# Stepwise changes to a nanobody designed against CutA

The target is the divalent-cation tolerance protein CutA.

Target sequence: MNEDYIMVLCSAPDSTEAENIAEQILEQKLAACITMQPNVYSFYHWHGEVQKDREVLMMIKTRGQLFDELNQAIKRMHSYETPEIIALPVKDGDRQYLSWIDQVT

Starting nanobody (VHH), numbered sequentially along the chain: QVQLQESGGGLVQAGGSLRLSCAASGSTSRIKLTGWYRQAPGKEREQVAGIYDSDIIFYADSVKGRFTISRDNDTVYLQMNSLKPEDTAVYYCAARLSVDIGGGGKNLYWGQGTQVTVSS

The predicted pose of the binder on its target:
């Protein structure tokens, strides 16, 4: 299976922003499901130092062909100028679940 | 950083209207989202409405159809119509600023709040 289905990982600064983004991309049918994991710690390089922030991880399930539109919709709402938005291919999945992704997007 | 000044609160009879204003100063070009929150005594602060720099707008279900958010330059307004006693709260303006990469610094700023009281 090539990139028919993807999971997009996106980090948000808090639950308020994550929920706002999730509601908008669902309304636009750019995603079928967003699962959120609060209270994650992101360690990253910033101005020559390693920083640690508490964030919310968004796991967005959608069709691969929607990535460019999804990416732009997230960037319009995200308070980070360079937000974490990366796609992982769905190698395999339950047939009915994947068919449902097609139906609601 | 930004400073936010709310105004327009007060006492009003049920069914009445008020218009809140939030004037922003400082690094206002970096504002990504301006929103209104409210907190009633003994309750958690809740998001009421917000407007993005892209003009995307959202409202809490409890105020849809009654409240309208708008922006003119660096001032954001909340028009509150058909007010109910349940709308009584301190209303806070908040601004979320854009940052370069990740949330390495504080990017959410609050005003001091303005009291709205709706009498029955």
């Amino acid at each position: 299976m090539n990139e028919d289905y993807i999971m997009v990982l996106c980090s948000a600064p808090d639950s308020t922003e994550a929920e706002n983004i999730a509601e908008q991309i669902l309304e636009q049918k750019l995603a079928a499901c967003i699962t959120m994991q609060p209270n994650v710690y992101s360690f990253y390089h910033w101005h020559g130092e390693v920083q640690k922030d508490r964030e919310v991880l968004m796991m967005i399930k959608t069709r691969g062909q929607l990535f460019d539109e999804l990416n732009q919709a997230i960037k319009r709402m995200h308070s980070y100028e360079t937000p974490e938005i990366i796609a992982l291919p769905v190698k395999d999945g339950d047939r009915q679940y994947l068919s449902w992704i097609d139906q609601v997007t | 950083q930004v400073q936010l000044q709310e105004s327009g609160g007060g006492l009003v009879q049920a069914g009445g209207s008020l218009r809140l204003s939030c004037a922003a100063s400082g690094s206002t070009s970096r504002i990504k989202l301006t929103g209104w929150y409210r907190q009633a005594p003994g309750k958690e602060r809740e998001q009421v409405a917000g407007i993005y720099d892209s003009d995307i707008i959202f409202y809490a279900d409890s105020v849809k159809g009654r409240f309208t958010i708008s922006r003119d330059n660096d001032t954001v307004y909340l028009q509150m119509n058909s007010l109910k006693p349940e709308d009584t709260a301190v209303y806070y303006c908040a601004a979320r600023l854009s940052v370069d990469i990740g949330g390495g610094g504080k990017n959410l700023y609050w005003g001091q709040g303005t009291q709205v009281t709706v009498s029955s």

All structures and effects described here come from computational prediction of the binding interface, not from measurement.

## Step 1: R96Y

In the starting design, the first working design, CDR3 residue Arg96 forms salt bridges with target Asp14 and Glu17 and rests against Ser79. Should R96Y be adopted, the target is predicted to be held more weakly. The variant cannot be placed reliably on CutA. A neutral tyrosine presumably cannot replace the charge pairing at this acidic patch.

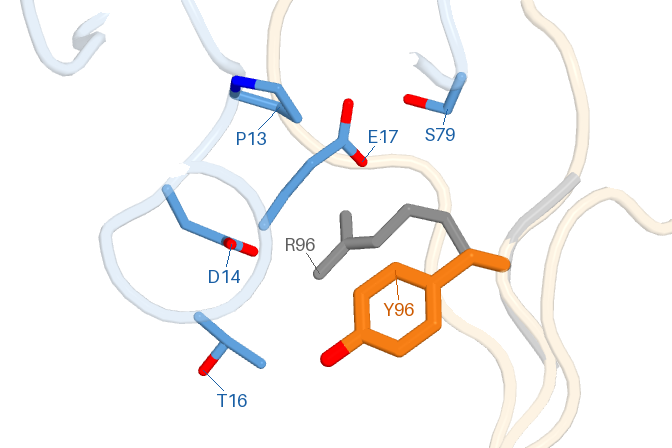
R96Y, overlaid on the earlier pose, is shown near target Asp14, Glu17 and Ser79, with the old side chain gray, the new one orange and target residues blue. Each close-up shows one of several predicted models, with close polar atoms joined by dashes; some don't hold up in repeat predictions, and the text doesn't count them.

## Step 2: Y52P

Tyr52, in CDR2, hydrogen-bonds to target Asn20 and lies against Met77. With Y52P in place, the binder underperforms the working design in predicted binding. No dependable binding mode emerges. Proline has neither the hydroxyl nor the reach of tyrosine, and may also distort the local backbone.

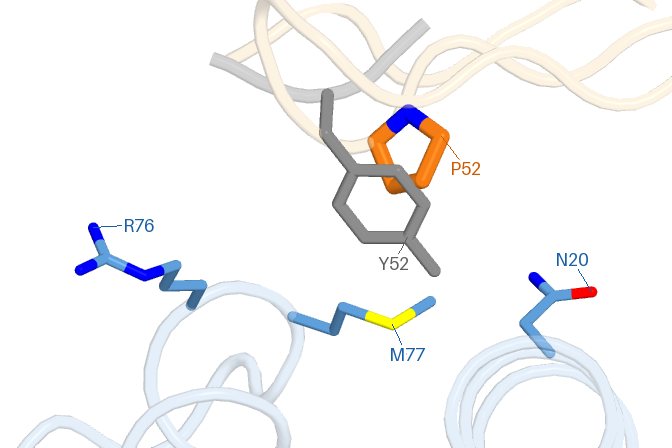
Y52P, overlaid on the earlier pose, is shown with target Asn20, Arg76 and Met77.

## Step 3: K32D

CDR1 residue Lys32 hydrogen-bonds to the backbone of target Arg76 and contacts Met77 and Ser79. Per the model, K32D probably lowers affinity for the target. The variant's position is uncertain. Arg76 lies near the end of a helix, where exposed carbonyls suit a positive hydrogen-bond donor, and a short, negative aspartate is likely a poor match.

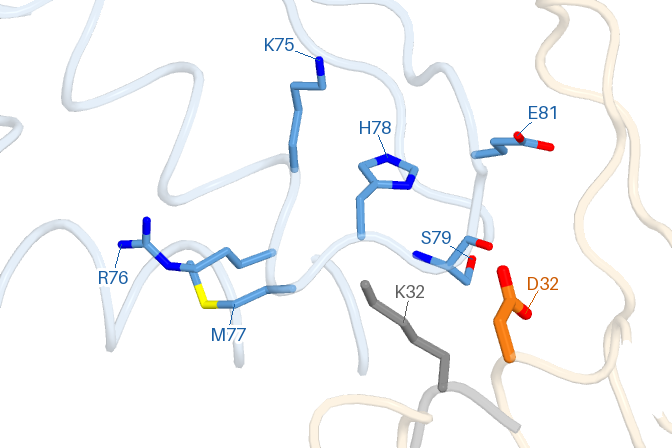
K32D is shown beside target Arg76, Met77, Ser79 and Glu81.

## Step 4: N107D

Asn107, in CDR3, hydrogen-bonds to target Ser79. Introduced into this binder, N107D is a predicted setback for binding. The model settles on no trustworthy arrangement. Aspartate keeps the shape of asparagine but trades its donor group for a negative charge, which may disrupt the link to Ser79.

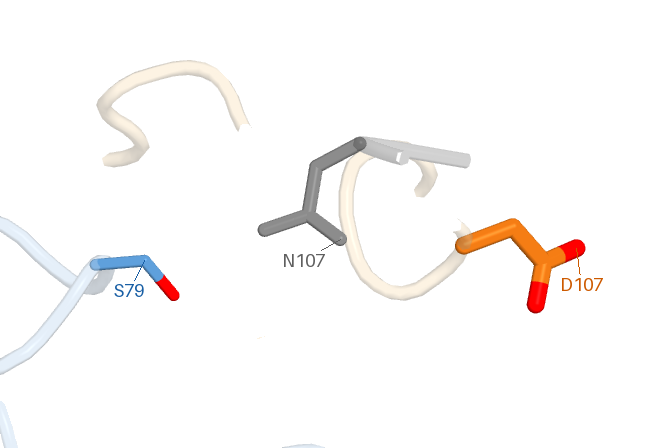
N107D, overlaid on the earlier pose, is shown with target Ser79.

## Step 5: D100P

CDR3 residue Asp100 lies against target Trp46 and makes backbone hydrogen bonds with Glu81 and Thr82, its charge close to the like charge of Glu81. Following D100P, the complex shows improved binding in the prediction, and the variant becomes the working design.

Pro100 retains the Trp46 contact and the backbone pairing, and binder Gly104 gains a backbone hydrogen bond to target Tyr80. The benefit plausibly comes from removing the repulsion, while the proline ring suits an aromatic neighbor and may stiffen the loop.

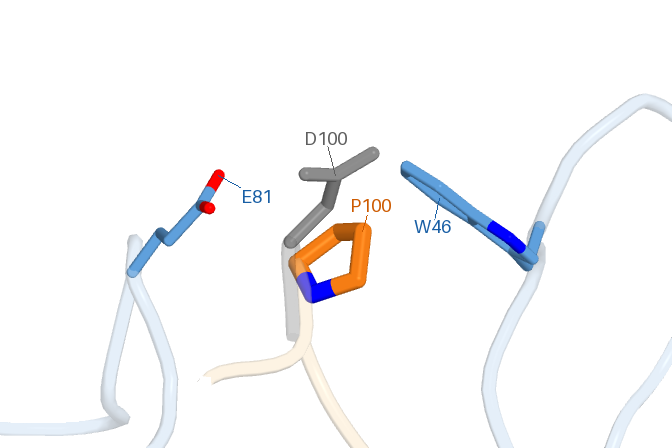
D100P is shown with target Trp46 and Glu81.

## Step 6: L33Y

Leu33, in CDR1, only grazes target Asn20. Carrying L33Y, the binder forms a modelled interaction stronger than that of the working design, and the change is kept.

Tyr33 itself merely brushes target Thr16 and Asn20. New contacts appear in CDR2, where Tyr52, Ile56 and Phe58 settle against target Asn20, Gln24 and Glu23, respectively. The larger ring may therefore act indirectly, adjusting how CDR2 meets this helix.

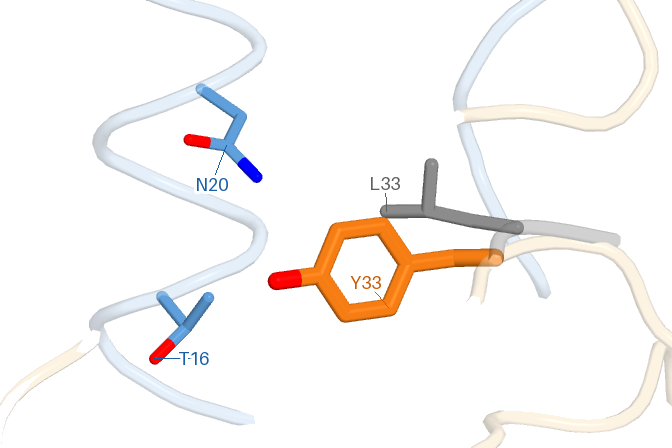
L33Y is shown with target Thr16 and Asn20.

## Step 7: F58V/S98R

Phe58, in CDR2, contacts target Asn20, Glu23 and Met77, while Ser98, in CDR3, hydrogen-bonds to target Glu81. Should F58V/S98R be adopted, the target is expected to be held more tightly, so both changes enter the working design.

Val58 keeps only the Asn20 contact, Arg98 sits at the fringe of target Ser79 and Glu81, and binder Tyr52 no longer leans on Asn20. These reduced contacts do not explain the gain. A positive charge near Glu81 could help, but neither change is tested alone.

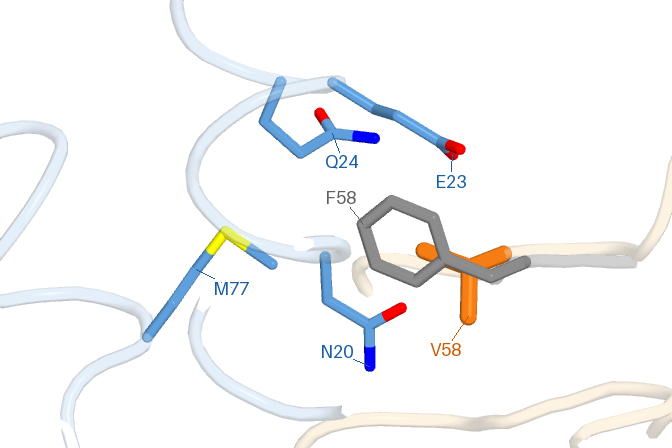
F58V is shown with target Asn20, Glu23, Gln24 and Met77.

## Step 8: R98Y

Binder Arg98 makes only marginal contact with target Ser79 and Glu81. With R98Y in place, the binder falls behind the working design in computed binding, and arginine stays. Tyr98 does rest against Ser79, but that contact may be worth less than a longer-range attraction between arginine and Glu81.

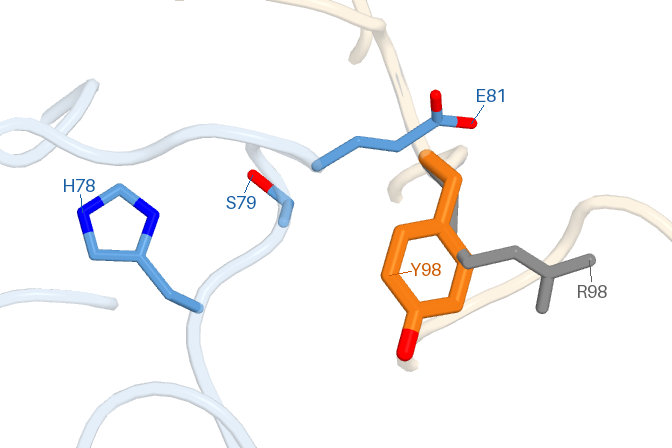
R98Y is shown with target His78, Ser79 and Glu81.

## Step 9: N107D

The change from step 4 is now applied to the updated working design, where Asn107 still hydrogen-bonds to target Ser79. Per the model, N107D probably lowers affinity by a wide margin.

Asp107 finds no stable partner. Binder Gly104 loses its bond to target Tyr80, and framework Tyr37 leaves target Thr16. Binder Ser54, Gly102 and Lys106 gain contacts with target Arg76, Tyr44 and Pro13, respectively, without compensating. The asparagine amide seems to help hold CDR3 in position.

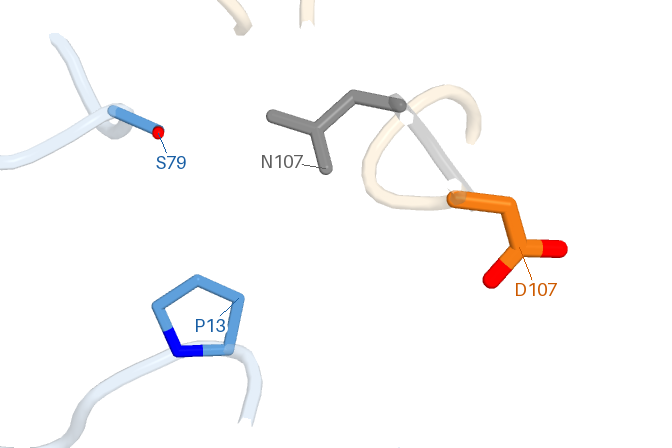
N107D is shown with target Pro13 and Ser79.

## Step 10: I57T/N107L

CDR2 residue Ile57 lightly touches target Gln24, and Asn107 supplies its hydrogen bond to target Ser79. Introduced together, I57T/N107L is a large predicted setback for binding.

Thr57 remains peripheral, and Leu107 makes no lasting contact. Binder Gln47, Arg96 and Gly104 part from target Thr16, Pro13 and Tyr80, respectively. Leucine's side chain cannot hydrogen-bond, and the result resembles step 9, but the two changes cannot be separated.

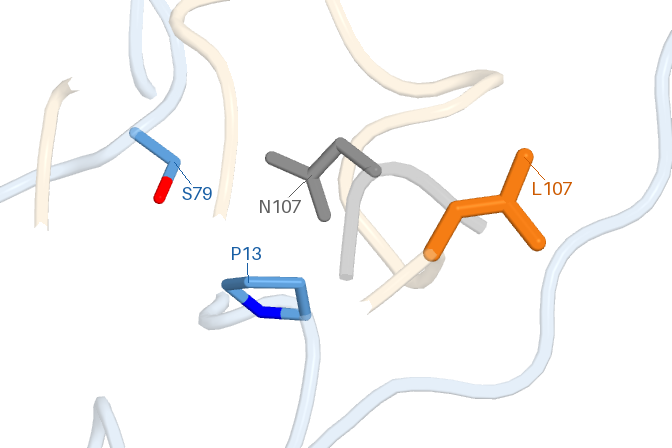
N107L is shown with target Pro13 and Ser79.

## Step 11: Y52E/G104W

Binder Tyr52 hydrogen-bonds to target Asn20 and contacts Met77, while Gly104, in CDR3, bonds through its backbone to target Tyr80. Following Y52E/G104W, the complex shows severely impaired binding in the model. No credible docked structure results. Glutamate puts a charge beside a nonpolar methionine, and tryptophan adds bulk where the backbone approaches the target closely; either could be responsible.

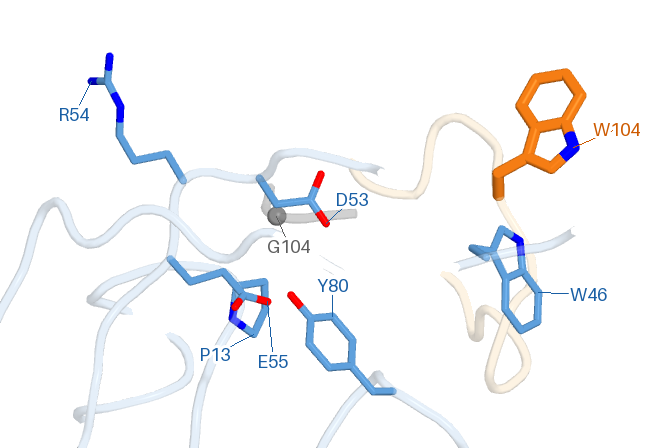
G104W, overlaid on the earlier pose, is shown with target Pro13, Trp46, Asp53 and Tyr80.

## Step 12: R96Y

The change from step 1 returns, with binder Arg96 now touching target Pro13 and Ser79 as well as pairing with Asp14 and Glu17. Carrying R96Y, the binder forms a predicted interaction far weaker than that of the working design.

Tyr96 hydrogen-bonds to Asp14 and lies along target Asp14, Thr16 and Glu17. The salt bridges are gone, as are the links from binder Gln47 to Thr16 and binder Gly104 to Tyr80. Filling this site apparently does not substitute for complementing its charge.

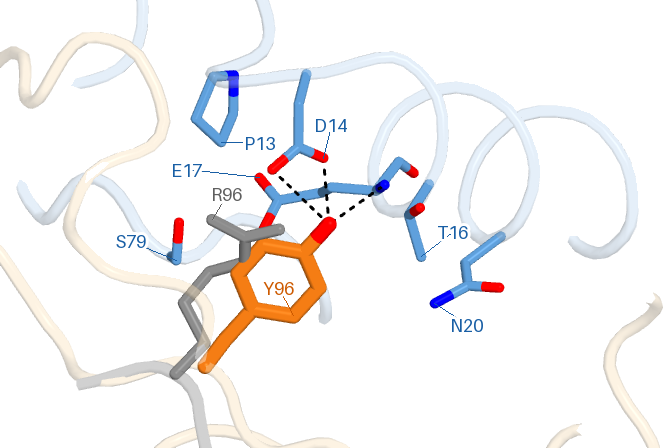
R96Y is shown with target Pro13, Asp14, Thr16, Glu17 and Ser79.

## Step 13: Y52L

Binder Tyr52 spans two target helices, bonding to Asn20 on one and touching Met77 on the other. Should Y52L be adopted, the target is expected to be held much more weakly. The binder's placement becomes unreliable. Leucine could suit methionine, so the result suggests that nonpolar character is insufficient without tyrosine's ring or hydroxyl, consistent with the proline and glutamate variants.

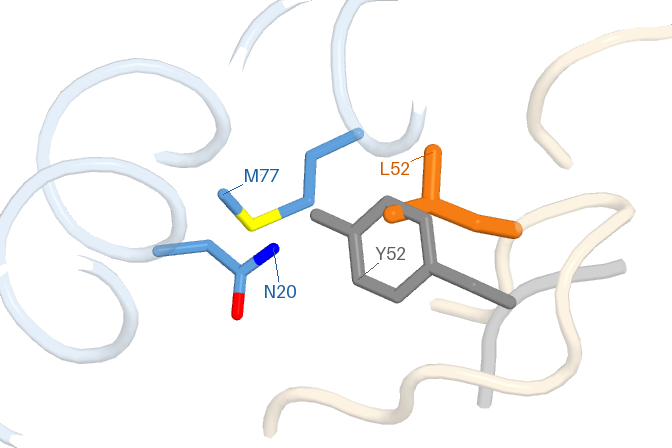
Y52L, overlaid on the earlier pose, is shown with target Asn20 and Met77.

## Step 14: I56Q

Ile56, in CDR2, sits against target Gln24 and Met77. With I56Q in place, the binder underperforms the working design in predicted binding.

Gln56 hydrogen-bonds to Gln24 and still touches Met77, and binder Arg96 gains packing with target Glu17. However, binder Gln47 and Val58 lose contact with target Thr16 and Asn20, respectively. The new hydrogen bond, which must compete with water, probably does not repay the lost nonpolar fit.

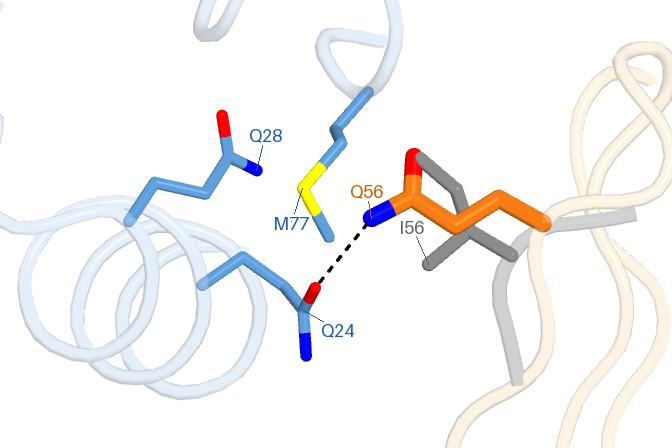
I56Q is shown with target Gln24, Gln28 and Met77.

## Step 15: L108W

CDR3 residue Leu108 just reaches target Asp14. Per the model, L108W probably lowers affinity sharply.

Trp108 hydrogen-bonds to Asp14, and binder Arg96 gains a hydrogen bond to target Ser79. Meanwhile, binder Asn107 loses its own bond to Ser79, and binder Gln47 leaves target Thr16. The bulky indole may displace its neighbor, breaking the same link lost in steps 9 and 10.

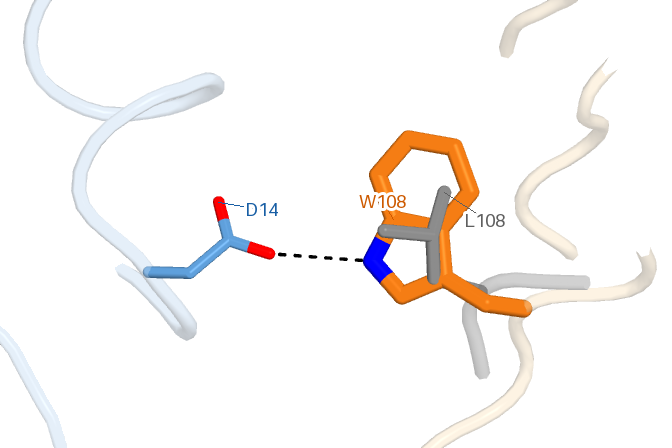
L108W is shown with target Asp14.

## Step 16: R96G

Binder Arg96 pairs with target Asp14 and Glu17 and is flanked by Pro13 and Ser79. Introduced into this binder, R96G is a major predicted setback for binding. The model yields no convincing complex. Glycine removes both the charge and the packing and may loosen CDR3, supporting the inference from the tyrosine variants that the salt bridges matter.

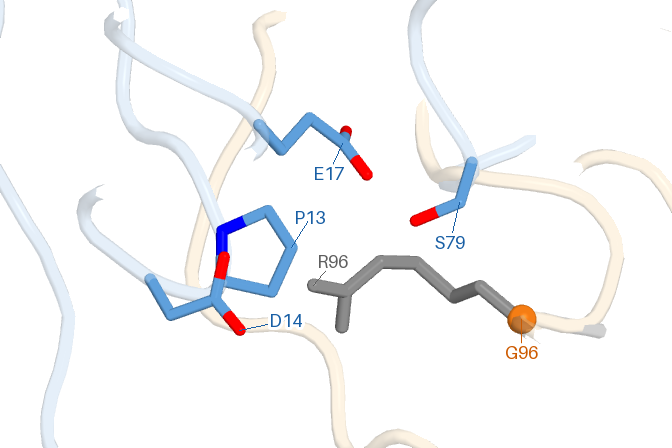
R96G, overlaid on the earlier pose, is shown with target Pro13, Asp14, Glu17 and Ser79.

## Final design

The best design is that of step 7, carrying L33Y/F58V/S98R/D100P. Its predicted binding is far better than that of the starting design, although the modelled interface is only moderately certain.

Final sequence: QVQLQESGGGLVQAGGSLRLSCAASGSTSRIKYTGWYRQAPGKEREQVAGIYDSDIIVYADSVKGRFTISRDNDTVYLQMNSLKPEDTAVYYCAARLRVPIGGGGKNLYWGQGTQVTVSS

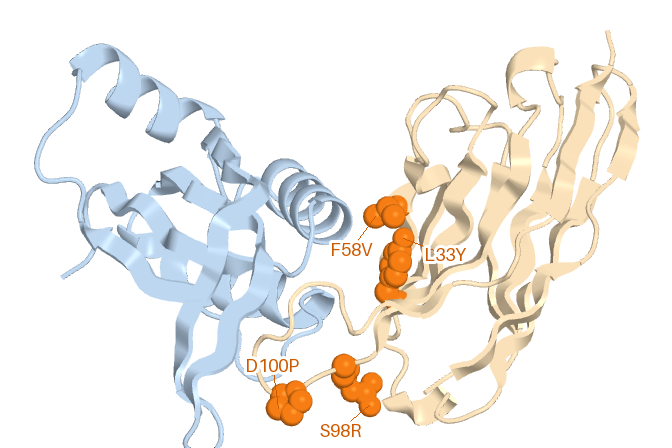
The final complex is shown with the target pale blue, the binder pale orange and the side chains that differ from the start as orange spheres.

## What the predictions favor against CutA

The predictions favor a binder that complements the target's acidic residues. Arginine at 96 pairs with target Asp14 and Glu17, and Arg30 pairs with target Glu81. Near that glutamate, proline is preferred to aspartate at binder position 100, and arginine to tyrosine at 98.

CDR3 also engages the target's Ser79–Thr82 loop, through the backbone of Val99, Pro100 and Gly104 and the amide of Asn107, while Pro100 and Ile101 provide nonpolar contact with target Trp46. On the helical surface, the model favors a long, positive lysine at 32 for the Arg76 backbone, tyrosine at 52 for Asn20 and Met77, and nonpolar isoleucine at 56. Tyrosine at 33 appears to help indirectly, and valine at 58 is supported only together with Arg98.

The predictions argue against acidic residues at binder positions 32, 100 and 107, against replacing Arg96 or Tyr52, and against tryptophan at 108. Bulk at 104 is suspect but untested alone. A new hydrogen bond, as at 56, 96 or 108, brings no predicted gain here when established contacts are lost with it.